The target was an HU domain-containing protein from Bacteroidales. Its binding site lay mainly along helices, with adjoining loops contributing polar and aromatic side chains.

Target sequence: MAEKKMNFTLHQRKAVVGKLKGQMVQVALPSGRNRVSFRHFCERVAKATTFTHQEVSAVLNYAIEIAKDIVSEGDMVEFGDMGVLKPSFRSMVVPVDEKFLSTRHIVKPVIKLHPSKEYFTLNNIQYERIEPKSKKDTPTPGVQPPPSPGNPPSDPEASGEGI

Starting design, a 69-residue minibinder: SPYVDQFSKEQLKSMLRRMKALVRRLYADDPRVRKAYERKVEKVLREDLSKEKMMLVLVEGLLRVLTHQ

The predicted pose of the binder on its target:
């Protein structure tokens, strides 16, 4: 049974809004996350089966190839309990008295993966504080701005980029 | 697709037979899923369909395996 805790580092900053405005506060950022390579993931899947990791890899990548074709046509793909792939874009703001030109005013086409909320609910997570490993290691940005007291953390689904 | 082209048809048929056996075992208590998947594998093998259609059935099977755990 894995007993690894989710690691975090603490960072100080001056609060700019809310009840603590003007005070030095601290906020946790995720840290010490290891990247499991796609090959290593496929090896783990293959161990539970009679397939080689190369066979698993090919099957998964073909599924992704098909999903990409579908989302490139502007459609969403339900990807089982993994979630939903959605194409999206951002729009420039154009005054109503100007002609909207999709080739100019629609920008940043993207594909978003929205994990299934039901399947990926994280319960009973334990956390462990760690110290930064070296002075050249800066915590990776990607944490939403810390909430003011009373603001919930951003929903990962709500924070996804378009497409 | 390079992901399909790397396998011969005989390799894909072997993968299909192994996937059928795995889904049968994992979904022993859900005969609707088990029978539906078995029918798809049997059809693809019986009709000797394209490598791409064989791979699509393997994709479905692998998704069943991954989401069962």
């Amino acid at each position: 049974m894995a007993e690894k805790k989710m690691n975090f580092t603490l960072h100080q900053r001056k609060a700019v809004v809310g009840k603590l405005k003007g005070q030095m506060v601290q906020v946790a950022l995720p840290s010490g996350r290891n990247r499991v390579s796609f090959r290593h993931f496929c090896e783990r899947v293959a161990k539970a089966t009679t397939f080689t990791h190369q066979e698993v890899s090919a099957v998964l990548n073909y599924a992704i190839e098909i999903a990409k074709d579908i989302v490139s046509e502007g459609d969403m793909v339900e990807f089982g309990d993994m979630g939903v792939l959605k194409p999206s874009f951002r729009s420039m703001v154009v005054p109503v008295d100007e002609k909207f030109l999709s080739t100019r005013h629609i920008v940043k086409p993207v594909i978003k993966l929205h994990p299934s909320k039901e399947y990926f609910t994280l319960n009973n997570i334990q956390y462990e504080r760690i110290e930064p490993k070296s002075k050249k290691d800066t915590p990776t940005p990607g944490v939403q701005p810390p909430p003011s007291p009373g603001n919930p953390p951003s929903d990962p689904e709500a924070s996804g980029e378009g497409i | 697709s390079p992901y399909v082209d790397q396998f011969s048809k005989e390799q894909l048929k072997s993968m299909l037979r192994r996937m059928k056996a795995l889904v049968r075992r994992l979904y022993a208590d859900d005969p609707r899923v088990r029978k539906a998947y078995e029918r798809k594998v049997e059809k693809v093998l019986r009709e000797d369909l394209s490598k791409e259609k064989m791979m699509l059935v393997l994709v479905e099977g692998l998704l069943r395996v991954l989401t069962h755990q």

All structures and binding outcomes here were computed, and none was measured. Every substitution was made in the binder, and each mutant was compared with the working design, the best up to that point.

## Mutant 1

S1→A changed an N-terminal serine that touched target Y62 and hydrogen-bonded to target E65. L62→A shortened a helix 4 leucine lying against target V59 and L60. The pair was predicted to weaken binding. Both alanines only grazed the target, and binder contacts with target V45, T49 and V59 disappeared elsewhere. Either the lost hydrogen bond or the reduced hydrophobic packing could have been responsible.

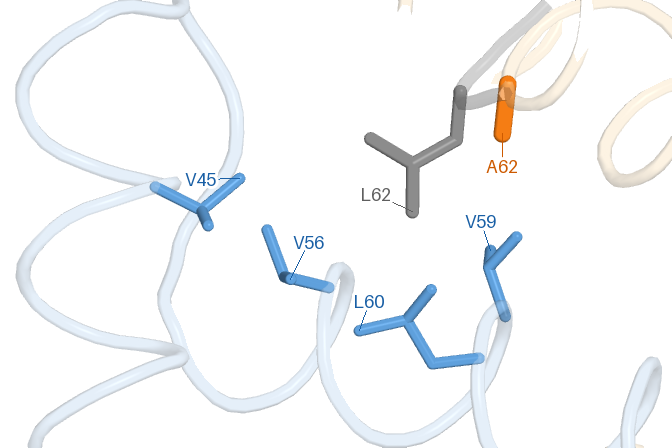
L62→A near target V45, V56, V59 and L60, with the old side chain gray, the new one orange and target residues blue. In every panel, a dashed line is a polar contact in that particular model; a bond that most other predictions lack is treated as absent in the text.

## Mutant 2

Y3→V replaced a helix 1 tyrosine spanning target A58, N61, Y62 and E65. The modelled grip neither tightened nor loosened appreciably. Valine reached only A58 and Y62, and binder F7 lost contact with target E55. The ring's extra reach apparently added little.

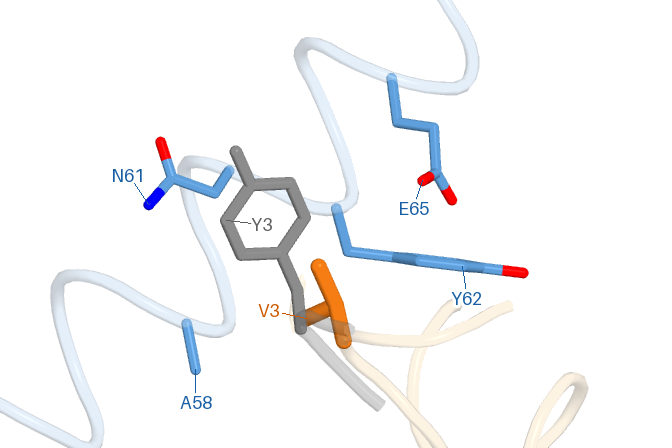
Y3→V with target A58, N61, Y62 and E65.

## Mutant 3

V4→L enlarged a helix 1 residue touching target Y62, while Q69→R changed the C-terminal residue, which brushed target Y119. Predicted binding was on par with the working design. Leucine kept the Y62 contact and arginine found no lasting partner, so neither seemed to offer anything new.

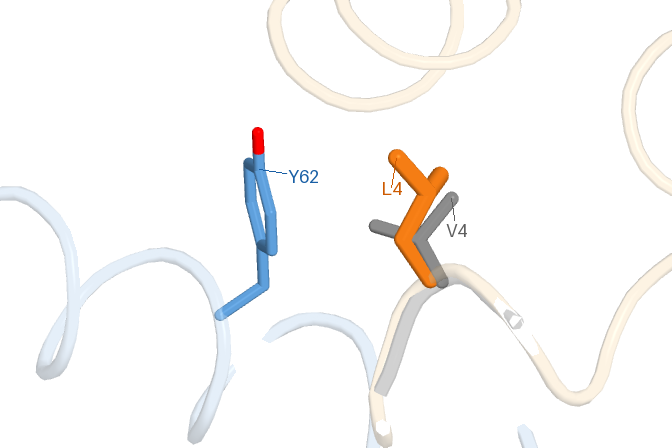
V4→L beside target Y62.

## Mutant 4

L56→D put a carboxylate in helix 4, where leucine had rested against target Y62. This substitution improved predicted binding and was carried forward. The aspartate hydrogen-bonded to Y62, and binder V59 gained contact with the same tyrosine. Tyrosine offers a hydroxyl as well as a ring, which probably explained why a polar partner suited this spot.

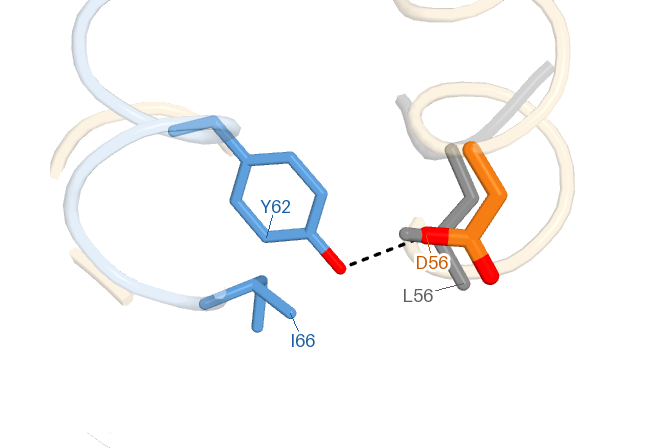
L56→D with target Y62 and I66.

## Mutant 5

S1→F replaced the serine beside target Y62 and E65, and L66→W replaced a helix 4 leucine touching target V45. Together they were expected to weaken binding greatly. The binder could no longer be placed reliably. Phenylalanine lacked serine's hydroxyl and tryptophan may have crowded the surface, but their effects could not be separated.

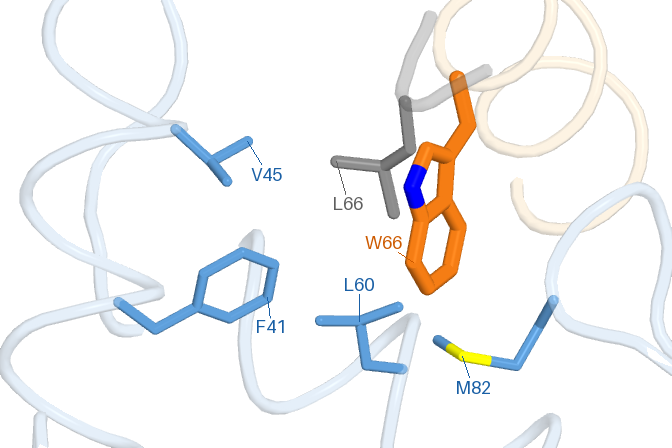
L66→W with target F41, V45, L60 and M82.

## Mutant 6

S1→R changed the same serine. R18→T removed a helix 2 arginine that hydrogen-bonded to the target's T50 backbone, leaned on F51 and formed a salt bridge with E55. The predicted grip loosened sharply. R1 touched Y62 and formed salt bridges with target E65 and D69, while T18 kept only the F51 contact. The new terminal charge pairs probably could not replace the polar anchor at position 18.

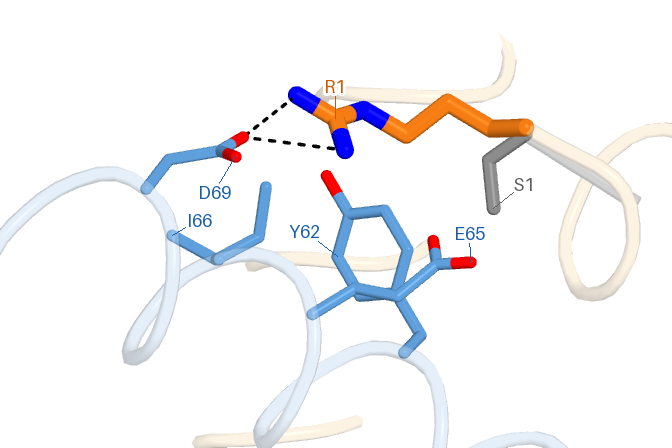
S1→R with target Y62, E65, I66 and D69.

## Mutant 7

S14→N altered a helix 2 residue with no persistent target contact. T67→H replaced a helix 4 threonine touching target D81 and Y119. Computed binding was better than that of the working design, and both substitutions were kept. N14 still had no regular partner, whereas H67 lay against D81 and hydrogen-bonded to it. Histidine donating to a carboxylate was the likelier source of the gain, though it was not tested alone.

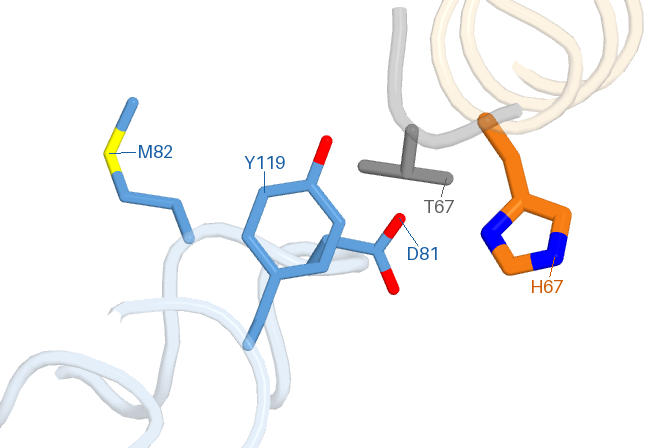
T67→H with target D81, M82 and Y119.

## Mutant 8

E52→D shortened a helix 4 glutamate that skimmed target Y62, and L58→R replaced a leucine touching target V59 from the same helix. These substitutions severely impaired predicted binding. No dependable bound arrangement emerged. Forcing a charge against a hydrophobic surface was a plausible cause, although the aspartate may have contributed.

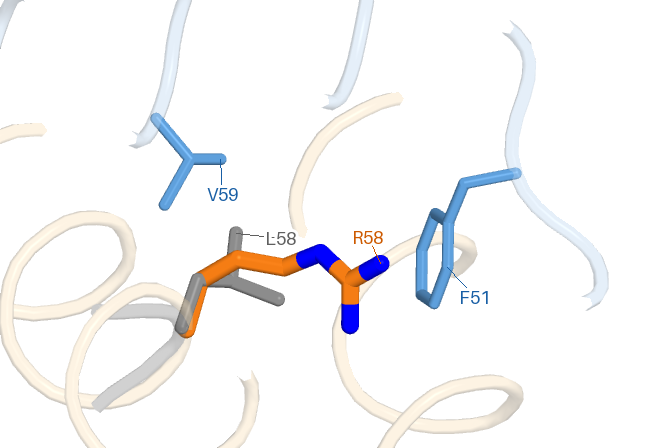
L58→R overlaid on the earlier design's pose, with target F51 and V59.

## Mutant 9

Y3→F removed the hydroxyl from the ring spanning target A58, N61, Y62 and E65. M19→R replaced a helix 2 methionine resting on target F51. The pair weakened modelled binding substantially and left the binder's position uncertain. Since position 3 had tolerated valine, suspicion fell mainly on the charge introduced at position 19.

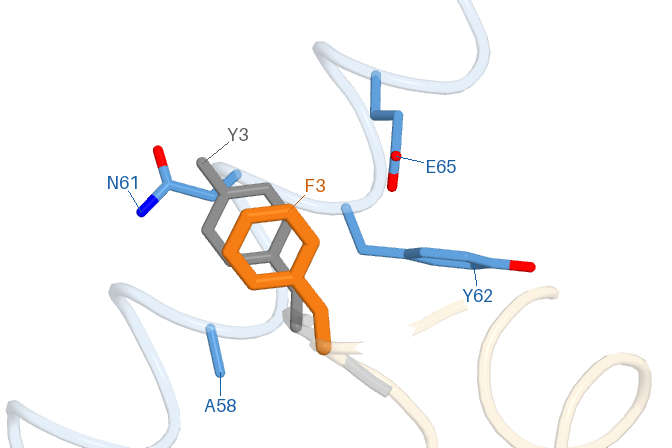
Y3→F with target A58, N61, Y62 and E65.

## Mutant 10

M54→Y and R64→K changed helix 4 residues that made no consistent contact with the target. The predicted grip tightened, and this mutant became the working design. Neither new side chain engaged the target steadily, although binder H67 gained contact with target Y119. The contacts did not readily explain the gain, which may have been indirect.

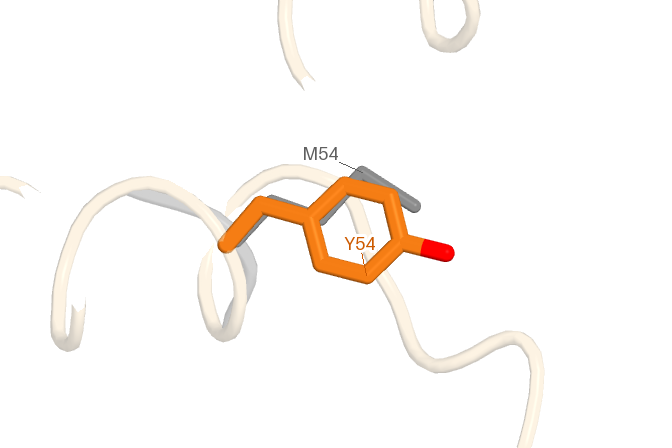
M54→Y, with no target residue close enough to be drawn.

## Mutant 11

V4→A trimmed the valine touching target Y62, and M19→P replaced the methionine on target F51. Expected binding was far worse than that of the working design, and the complex could not be modelled with confidence. Proline lacks a backbone NH and may have distorted helix 2, while alanine offered less surface for packing.

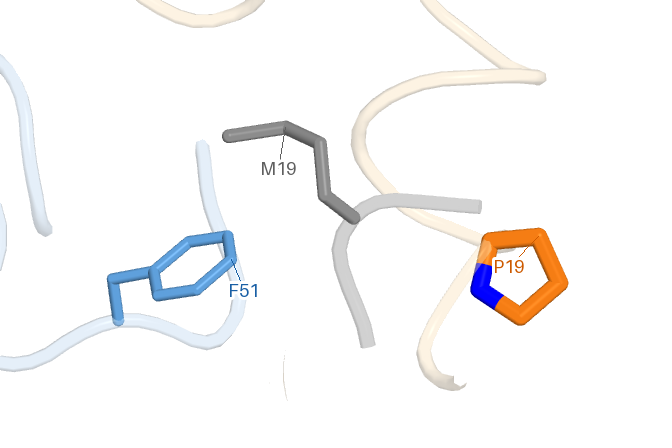
M19→P overlaid on the earlier design's pose, beside target F51.

## Mutant 12

M55→L changed a helix 4 methionine contacting target V59 and Y62, while L58→Y enlarged the nearby leucine on target V59. In the model, these substitutions greatly impaired binding. The bound orientation was unresolved. As with mutant 8, a larger, more polar residue at position 58 may have fitted poorly, but each time another substitution had accompanied it.

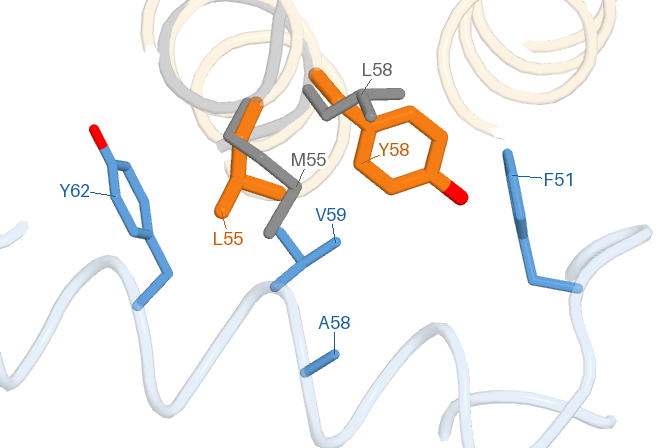
M55→L and L58→Y overlaid on the earlier design's pose, with target F51, A58, V59 and Y62.

## Mutant 13

R18→K replaced the arginine engaging target T50, F51 and E55. L63→F enlarged a helix 4 leucine just reaching target G80. The pair was predicted to weaken binding markedly. Lysine preserved arginine's interactions, F63 met target F79, and binder S1 and H67 gained contacts. However, binder M15, L22 and L58 lost touch with target F51, T49 and V59, respectively. The bulky ring may have shifted the binder, though lysine could not be ruled out.

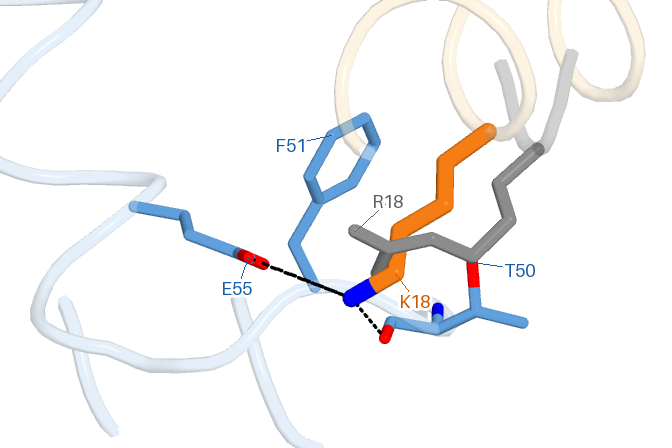
R18→K with target T50, F51 and E55.

## Mutant 14

R18→T again removed the arginine at target T50, F51 and E55, this time alongside L63→S near target G80. The computed grip loosened drastically, with no trustworthy placement of the binder. Threonine was uncharged and probably too short to serve as the anchor, and serine may have further reduced packing around helix 4.

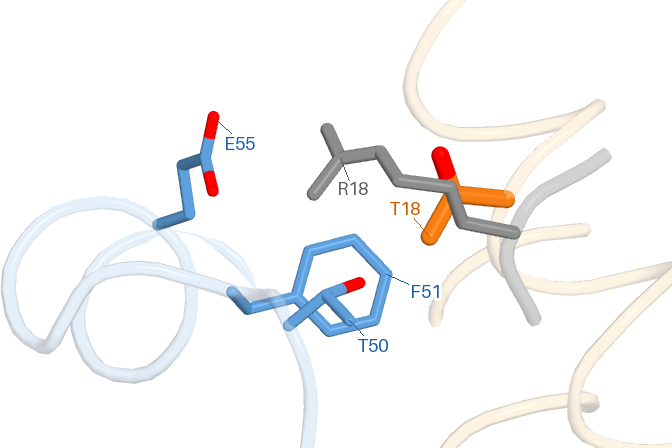
R18→T with target T50, F51 and E55.

## Mutant 15

Y3→R replaced the tyrosine across target A58, N61, Y62 and E65. H67→R replaced the histidine that hydrogen-bonded to target D81 and touched Y119. Predicted binding fell far below that of the working design. R3 touched only N61 and Y62, while R67 formed a salt bridge with D81 but lost Y119. The new charge pair evidently did not compensate, perhaps because flexible arginines fitted less snugly than the rings had.

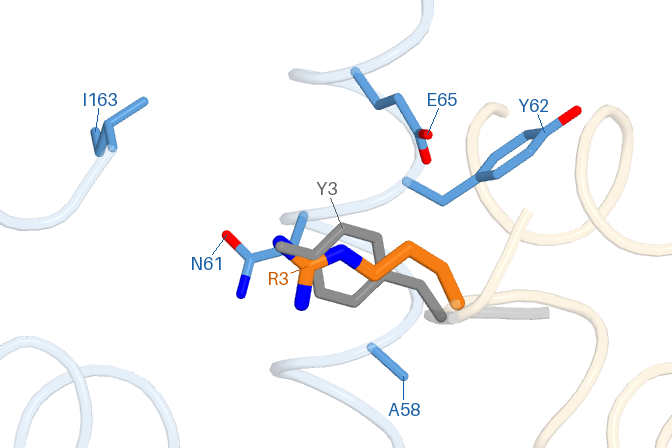
Y3→R with target A58, N61, Y62, E65 and I163.

## Mutant 16

M19→I exchanged the methionine on target F51 for a β-branched residue. This substitution impaired predicted binding. Isoleucine still touched F51 and binder L22 gained target T50, but binder R18 lost F51 and H67 lost target Y119. Hydrophobicity alone seemed insufficient, and methionine's flexible, unbranched shape probably mattered.

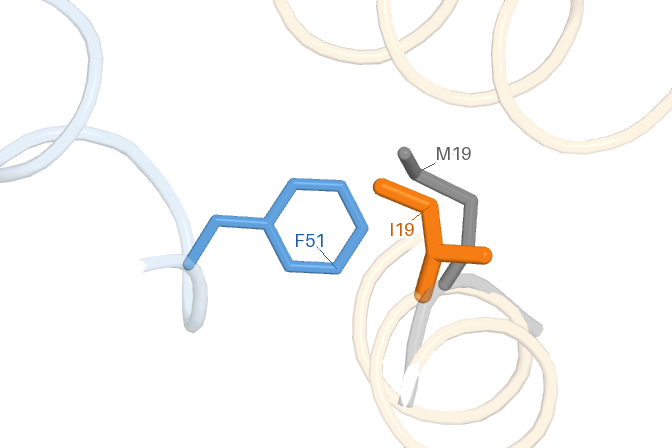
M19→I beside target F51.

## The resulting design

The overall best was mutant 10, carrying S14→N, M54→Y, L56→D, R64→K and T67→H. It was predicted to bind far better than the starting design, with a confidently modelled interface.

Final sequence: SPYVDQFSKEQLKNMLRRMKALVRRLYADDPRVRKAYERKVEKVLREDLSKEKYMDVLVEGLLKVLHHQ

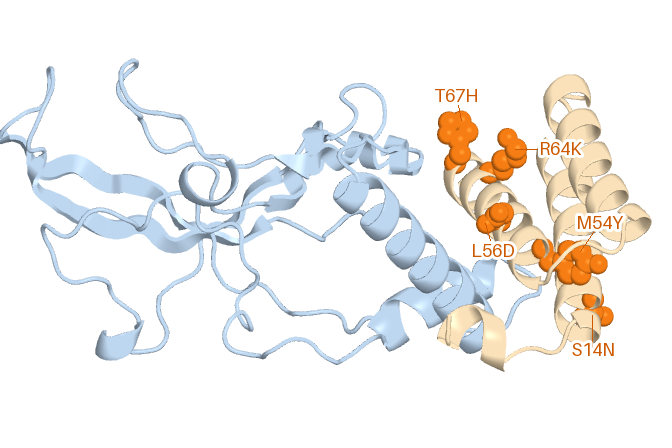
The whole final complex, with the target pale blue, the binder pale orange and side chains differing from the start as orange spheres.

The predictions favored a hydrophobic center bordered by well-placed polar groups. Binder M15 and M19 covered target F51, while binder M55, L58, V59, L62 and L66 lined the helical surface formed by target V45, V59, L60, Y62 and A63. Around them, binder R18 engaged the target's T50 backbone and E55, S1 hydrogen-bonded to E65, D56 to Y62, and H67 to D81. Binder positions 3 and 4 tolerated valine and leucine, respectively.

The clearest preferences, each from a single substitution, were aspartate over leucine at position 56 and methionine over isoleucine at 19. Paired substitutions argued more tentatively for keeping arginine at 18, histidine at 67 and leucine at 58, 62, 63 and 66. They also suggested avoiding charge or extra bulk in the hydrophobic center, proline in helix 2, and new salt bridges gained at the expense of existing packing or hydrogen bonds.